# Tuning a nanobody against a HicB-like antitoxin

A proline in a loop of the target, a HicB-like antitoxin domain protein, rests against three hydrophobic side chains of the starting nanobody. A strand and a helix supply most of the remaining site. Nothing here is measured: all structures and binding effects are model predictions.

Target: MKYRVILEPQEEGGYTAYAPALPGCVSQGETVEEALSNIKEAIDVYLESLKERGLSIPKVEEHEVVV

Starting nanobody: QVQLVETGGGLVQPGGSLRLSCTASGFTFDDSWDNWVRQAPGKGLEWLSRIEVESGTIKYADSVKGRFTISRDNAKNTLYLQMNSLQPDDTAVYFCARLSVRYEGGRKYEFSWGQGTQVTVSS

Computed backbone of the complex, before any changes:
């Protein structure tokens, strides 16, 4: 399963990472590589928590537009 | 296991205010991202706000910016959401959700949801 993640640079350096399709799923890292590795682990525990709670998340559609 | 308990929901008239609380019990962490998320009837989960405990960084969804205020009392391990100018479409179950991390022995993440508290905005 693939999830889109967004990295936001932090004021003090490093990145906050979150997955828009997974409300509340967020982590951080000092480099892009670290932030991606950390958000992957956060996504894994997030999905397990949804399964345990019986919650579902709506599927999102991603589309590109030419501007 | 971290347990999260929401309180403060209820019935309120349009234009009213409510303050939600989410008290966490259990384990220590090195950092945490505390979120408010809601689910309206027949809808999916909607992210509302987040606070990072160590940095104090706060973010809001556009739909609630200016009306809702997230805060945290670290001594009580309690997360708050002050909701003002409530309207009928704010009716939902409100959840607190926490992602926490401990660095001992490598990174260890834990994600927890509260049971939810019902907010109903109706005249």
């Amino acid at each position: 399963m693939k999830y889109r993640v967004i990295l936001e640079p932090q004021e003090e350096g490093g990145y906050t990472a979150y997955a828009p399709a997974l409300p509340g799923c967020v982590s951080q890292g000092e480099t892009v590589e670290e932030a991606l590795s950390n958000i992957k682990e956060a996504i894994d525990v997030y999905l397990e928590s949804l399964k345990e709670r019986g919650l579902s998340i709506p599927k999102v559609e991603e589309h590109e537009v030419v501007v | 296991q971290v347990q999260l308990v929401e309180t403060g929901g209820g019935l309120v008239q349009p234009g009213g205010s409510l303050r939600l609380s989410c008290t966490a019990s259990g384990f220590t962490f090195d950092d945490s991202w505390d979120n408010w998320v809601r689910q309206a009837p027949g809808k999916g989960l909607e992210w509302l706000s987040r606070i990072e405990v160590e940095s104090g960084t706060i973010k809001y969804a556009d739909s609630v910016k200016g009306r809702f205020t997230i805060s945290r009392d670290n001594a009580k391990n309690t997360l708050y959401l002050q909701m003002n100018s409530l309207q009928p479409d704010d009716t939902a179950v409100y959840f607190c959700a926490r992602l926490s991390v401990r660095y001992e022995g490598g990174r260890k993440y834990e994600f927890s949801w509260g049971q939810g508290t019902q907010v109903t905005v109706s005249s």

Numbering is sequential along each chain, with no antibody scheme, and residues are the binder's unless marked as the target's. Each mutant is compared with the parent sequence, the best design so far, and only improvements carry forward.

## The CDR2 edge and the target's glycine loop

Against the starting sequence, S55D is predicted to leave binding about unchanged. Neither serine nor aspartate at this CDR2 position holds a contact. A salt bridge appears between K59 and target E8, without evident benefit.

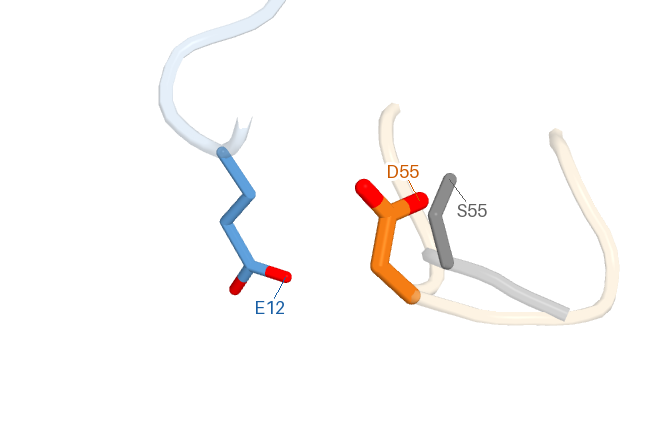
S55D near target E12, with the old side chain gray, the new one orange and target residues blue. Each close-up shows one of several predicted models, with close polar atoms joined by dashes; the text follows the consensus of the predictions, so the two can differ.

For F111Y, in CDR3, the prediction is stronger binding. Both rings lie against target G24, V45, Y46 and S49, but tyrosine adds a hydrogen bond to the glycine's backbone. Glycine has no side chain to shield its backbone, so the hydroxyl probably gains a partner at no cost in packing. Y111 joins the parent sequence.

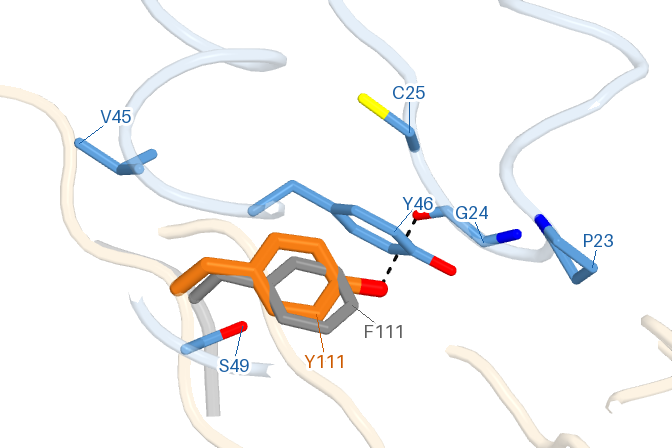
F111Y among target G24, V45, Y46 and S49.

All told, the Y111Q mutant is expected to bind more weakly. Glutamine still meets the helix but loses both packing and bonding at target G24, while L99 loses target S27. A flexible amide seems a poor substitute for a hydroxyl on a rigid ring.

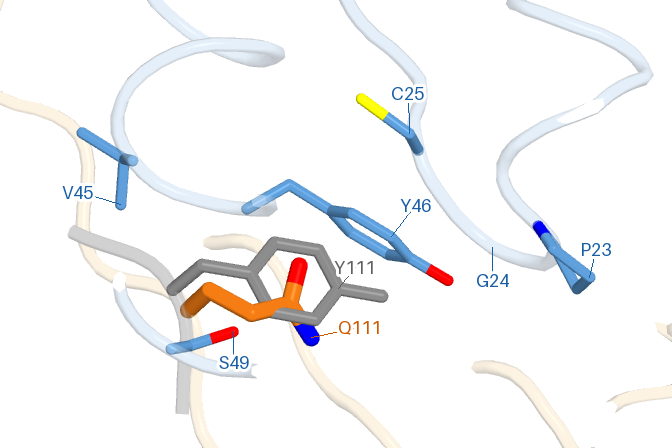
Y111Q beside target G24, V45 and Y46.

Together, R107A and Y111N are predicted to make a far poorer binder. The model cannot place it reliably, so its contacts are unknown. Alanine cannot keep R107's salt bridge to target E34, and asparagine is probably too short to span loop and helix. Either loss could contribute.

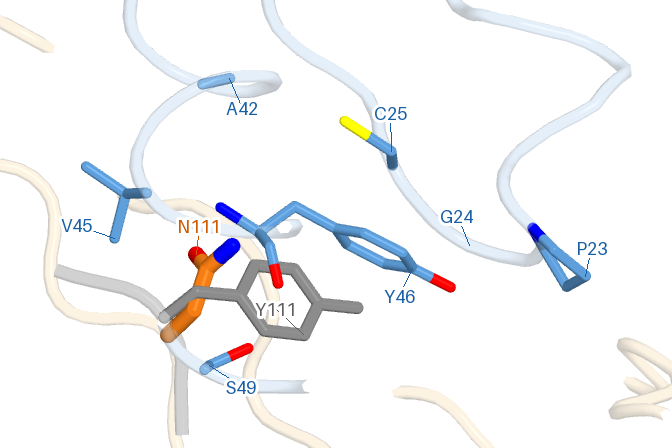
Y111N with target G24, A42, V45 and Y46.

For E52Y, in CDR2, the computed result is improved binding, and the replacement is kept. Glutamate and tyrosine both only graze target Q28, so the contacts do not explain the gain.

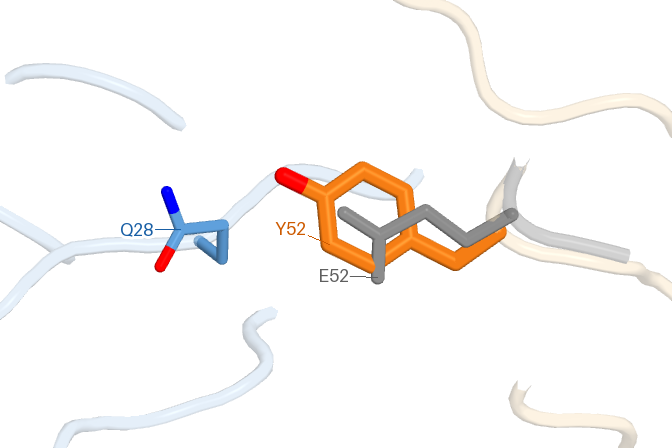
E52Y next to target Q28.

Overall, the mutant combining Y52E, V53Q and Y111F is modelled as binding far more weakly. E52 brushes target T16 and Q28, and position 53 still has no lasting contact. Hydrogen bonds disappear between position 111 and target G24, and between the Q115 backbone and target R53. Undoing both earlier gains probably explains much of the drop.

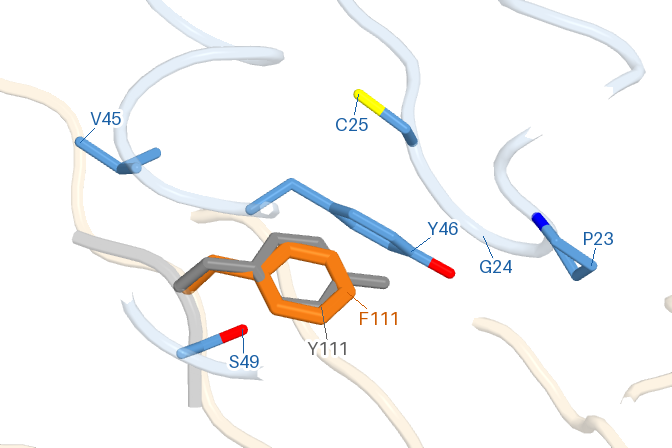
Y111F near target P23, G24 and V45.

Against the parent sequence, Y111F alone is predicted to give a poorer binder. The ring keeps its neighbours but loses the bond to target G24, and a new bond from Y52 to target Q28 does not compensate. This points to the hydroxyl itself as valuable.

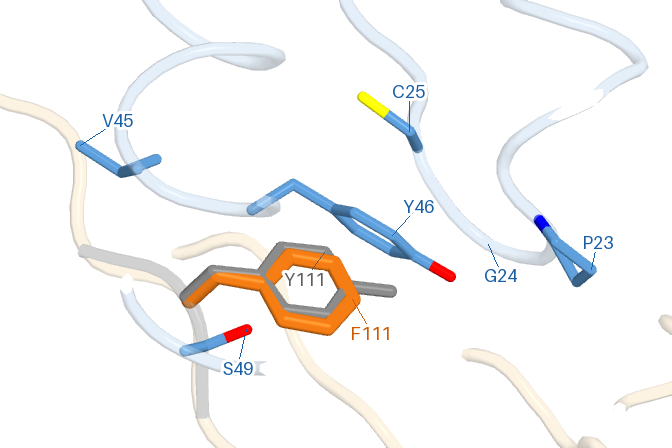
Y111F amid target G24, Y46 and S49.

## The strand and the neighbouring helix

With W33H in CDR1 and L99V in CDR3, the prediction is reduced binding. H33 retains target V26 and Q28 but loses target S27, while V99 exchanges target S27 and A42 for target V26. R107 also stops packing against target N38. Both new side chains are smaller and may leave this surface underfilled.

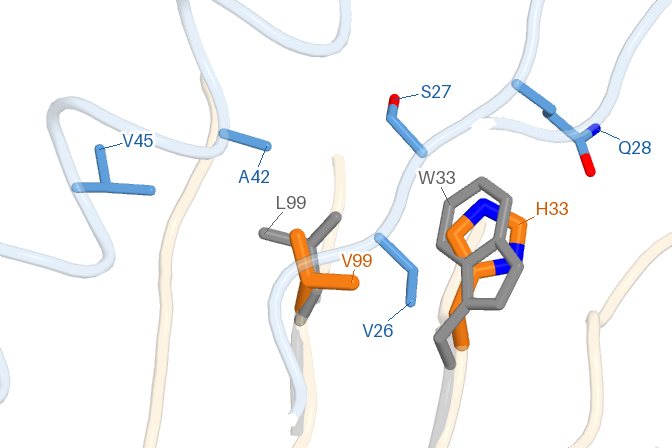
W33H and L99V with target V26, S27, Q28 and A42.

On balance, the Y109F mutant is expected to bind much as before, so it is set aside. This CDR3 ring gives up a hydrogen bond to target S27 and contact with target A42, yet still covers target N38, E41 and V45. Unlike the hydroxyl at 111, this one appears dispensable.

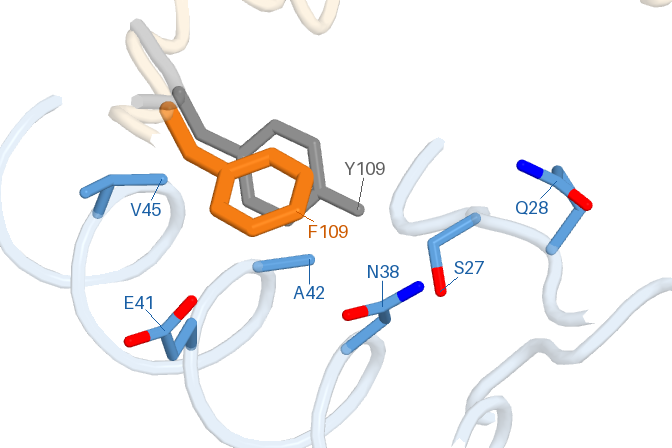
Y109F alongside target S27, N38, E41 and V45.

Against a parent sequence that now carries Y52, Y111Q is again predicted to weaken binding. Target G24 is lost as before, and this time W113 also stops packing against target S49.

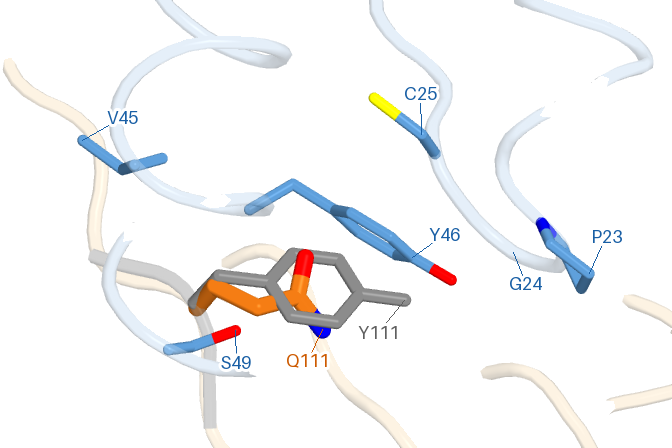
Y111Q with target G24, V45 and S49.

For W33N with E110W, the model calls binding weaker. N33 merely skims target V26, where tryptophan covers a stretch of strand, and K59 loses its salt bridge to target E8, although W47 gains target G24. Like the glutamate it replaces, W110 hardly reaches target V45, so the added ring seems unable to make up for the lost one.

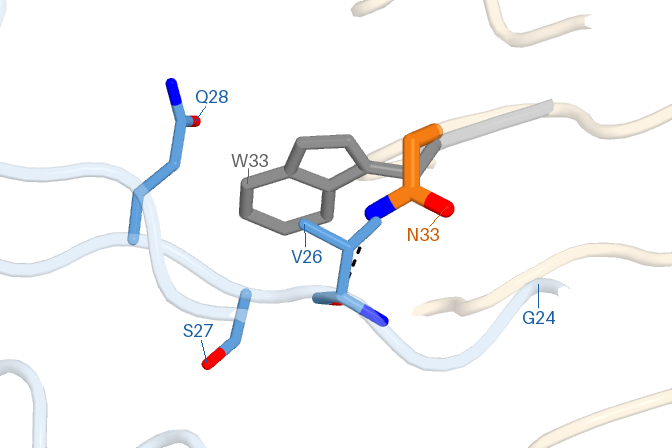
W33N beside target V26, S27 and Q28.

## Around the glycine loop

All told, the mutant with R50K, R107K and Y111V is predicted to bind far more weakly, and no dependable arrangement emerges. In the parent sequence, R50 lies against target V26, R107 bonds to target E34 and N38, and Y111 holds target G24. Lysine preserves charge but not arginine's bonding geometry, and valine lacks both ring and hydroxyl. Their effects cannot be separated.

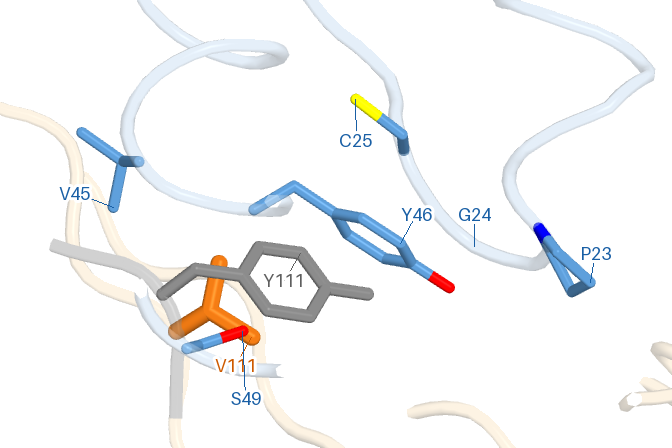
Y111V near target G24, V45 and Y46.

Relative to the parent sequence, N35K is expected to make a much poorer binder, again with no trustworthy placement. N35, in CDR1, sits against target G24 and hydrogen-bonds to its backbone. A long, charged lysine probably cannot fit where this compact amide does.

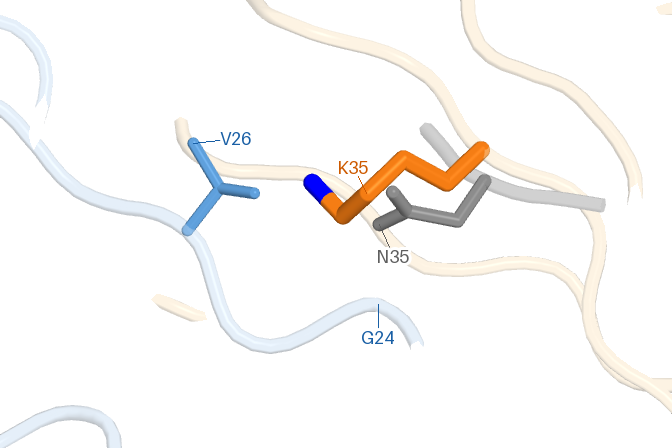
N35K with target G24 and V26.

## CDR3 along the helix, CDR1 and CDR2 along the strand

For F29Y, Y103K and Y109F together, the prediction is enhanced binding, and all three carry forward. Positions 29 and 103 have no stable contact before or after, and F109 again gives up target S27 and A42. Elsewhere, W33 gains target T16, K108 bonds to target N38, and R107 leaves that asparagine and forms a salt bridge with target E48. The benefit may come indirectly, through shifted loops, and no single replacement can claim it.

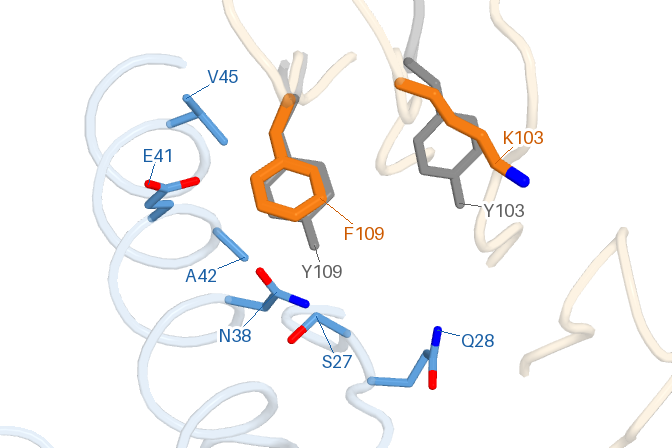
Y109F and Y103K with target N38, E41 and V45.

Overall, the W33F, E110G and Y111I mutant is modelled as binding far more weakly. F33 keeps the same strand partners, and G110 loses only a faint touch on target V45. I111, however, loses target G24 and S49, while L99 and W113 also shed contacts. Position 111 is the likeliest cause, though glycine may also loosen CDR3.

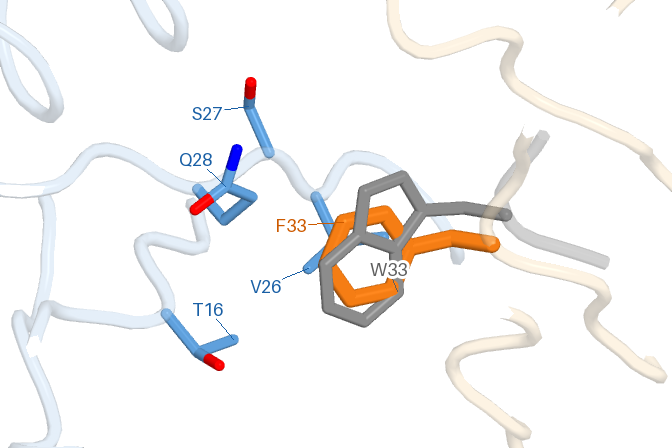
W33F against target T16, V26, S27 and Q28.

Against the parent sequence, the reversions Y29F, Y52E and F109Y are predicted to give a poorer binder. Position 29 stays out of contact and Y109 regains target A42, but E52 loses the tyrosine's packing against target Q28, and W33 loses target T16. Thinner coverage of the strands is a plausible cause.

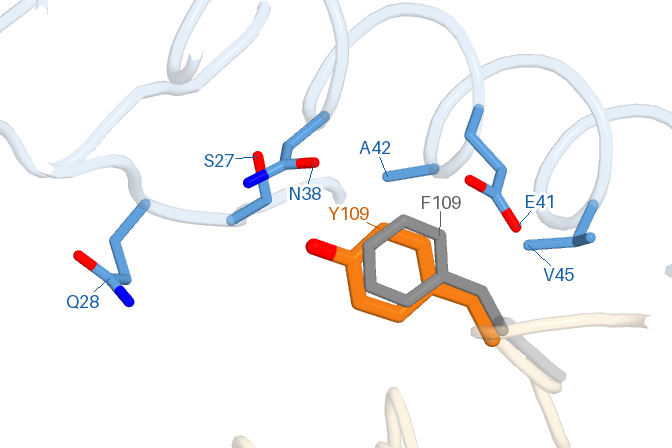
F109Y near target N38, E41, A42 and V45.

For W33Y with Y111I, the computed result is greatly reduced binding. Y33 loses target T16 and Q28, and I111 again loses target G24 and S49. Framework residues L45 and W113 lose contacts too, and gains by Y52 and F109 do not compensate. Hydrophobic bulk alone seems insufficient at 111, though W33Y may share the blame.

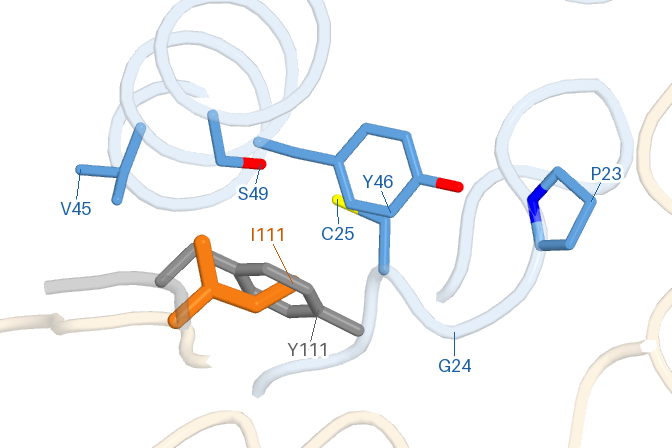
Y111I among target G24, V45, Y46 and S49.

Taken as a whole, the T57I, L99T and R107K mutant is expected to bind far more weakly. I57 loses a marginal contact with target E12, T99 trades target S27 and A42 for target V26, and K107 only grazes the helix, without the salt bridge to target E48. F109 picks up the leucine's former partners, but W33 and Y52 each lose strand contact. As with valine, a short branched residue at 99 may lack the necessary reach.

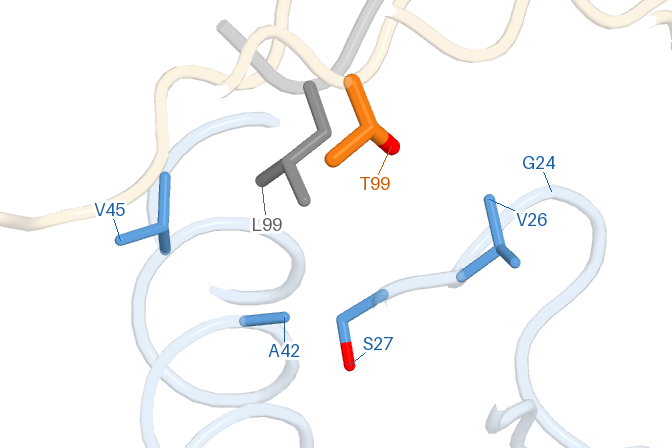
L99T with target V26, S27 and A42.

Against the parent sequence, D31Y with Y52N is predicted to make a better binder, and both are kept. Where D31 has no lasting contact, Y31 hydrogen-bonds to target S27 and rests against target Q28. N52 replaces packing against that glutamine with a hydrogen bond. L45 gains target I57 and F109 gains target A42, while W33's packing against target Q28 and K108's bond to target N38 are lost. The pair plausibly suits this polar stretch of strand by offering both cover and bonding partners.

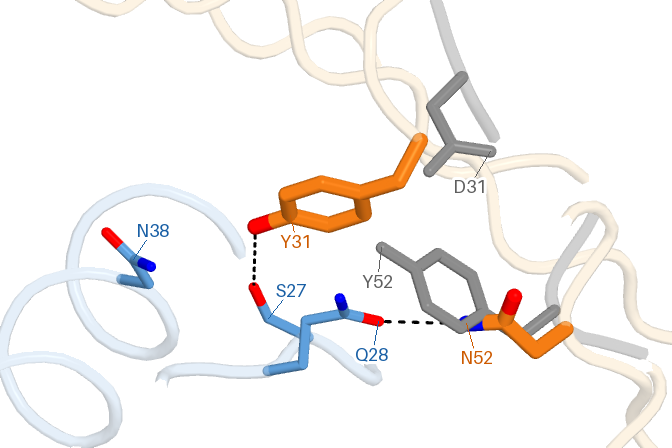
D31Y and Y52N beside target S27, Q28 and N38.

## The whole interface

This last mutant is the best overall, with a confidently modelled interface and far better predicted binding than the start. It carries F29Y, D31Y, E52N, Y103K, Y109F and F111Y.

Final nanobody: QVQLVETGGGLVQPGGSLRLSCTASGFTYDYSWDNWVRQAPGKGLEWLSRINVESGTIKYADSVKGRFTISRDNAKNTLYLQMNSLQPDDTAVYFCARLSVRKEGGRKFEYSWGQGTQVTVSS

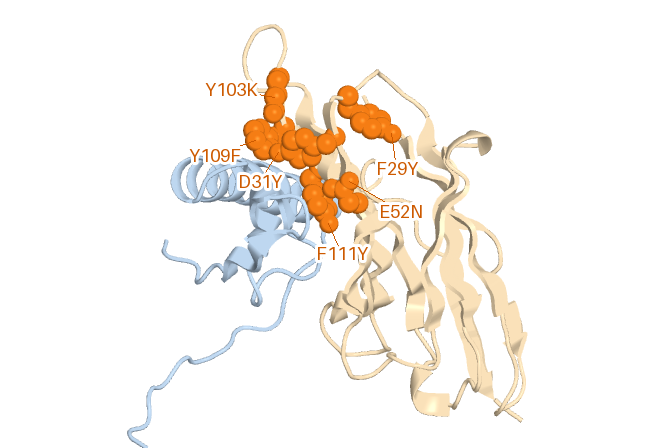
The final complex, with the target pale blue, the binder pale orange and side chains that differ from the start as orange spheres.

The predictions favor a binder that hydrogen-bonds to the backbone of target G24 through a compact asparagine at 35 and a tyrosine at 111, whose ring also lies against the helix. Along the strand they favor tryptophan at 33, with Y31 and N52 bonding to target S27 and Q28, and leucine at 99 reaching across to the helix, though that evidence comes from combined replacements. At 109, a ring without a hydroxyl suffices.

In the final model, V37, L45 and W47 surround target P23, W113 covers the end of the helix, and R50 and K59 pair with target E8, but none of these is varied alone. The predictions argue against lysine at 35, smaller side chains at 33 or 99 and, most consistently, giving up the tyrosine at 111.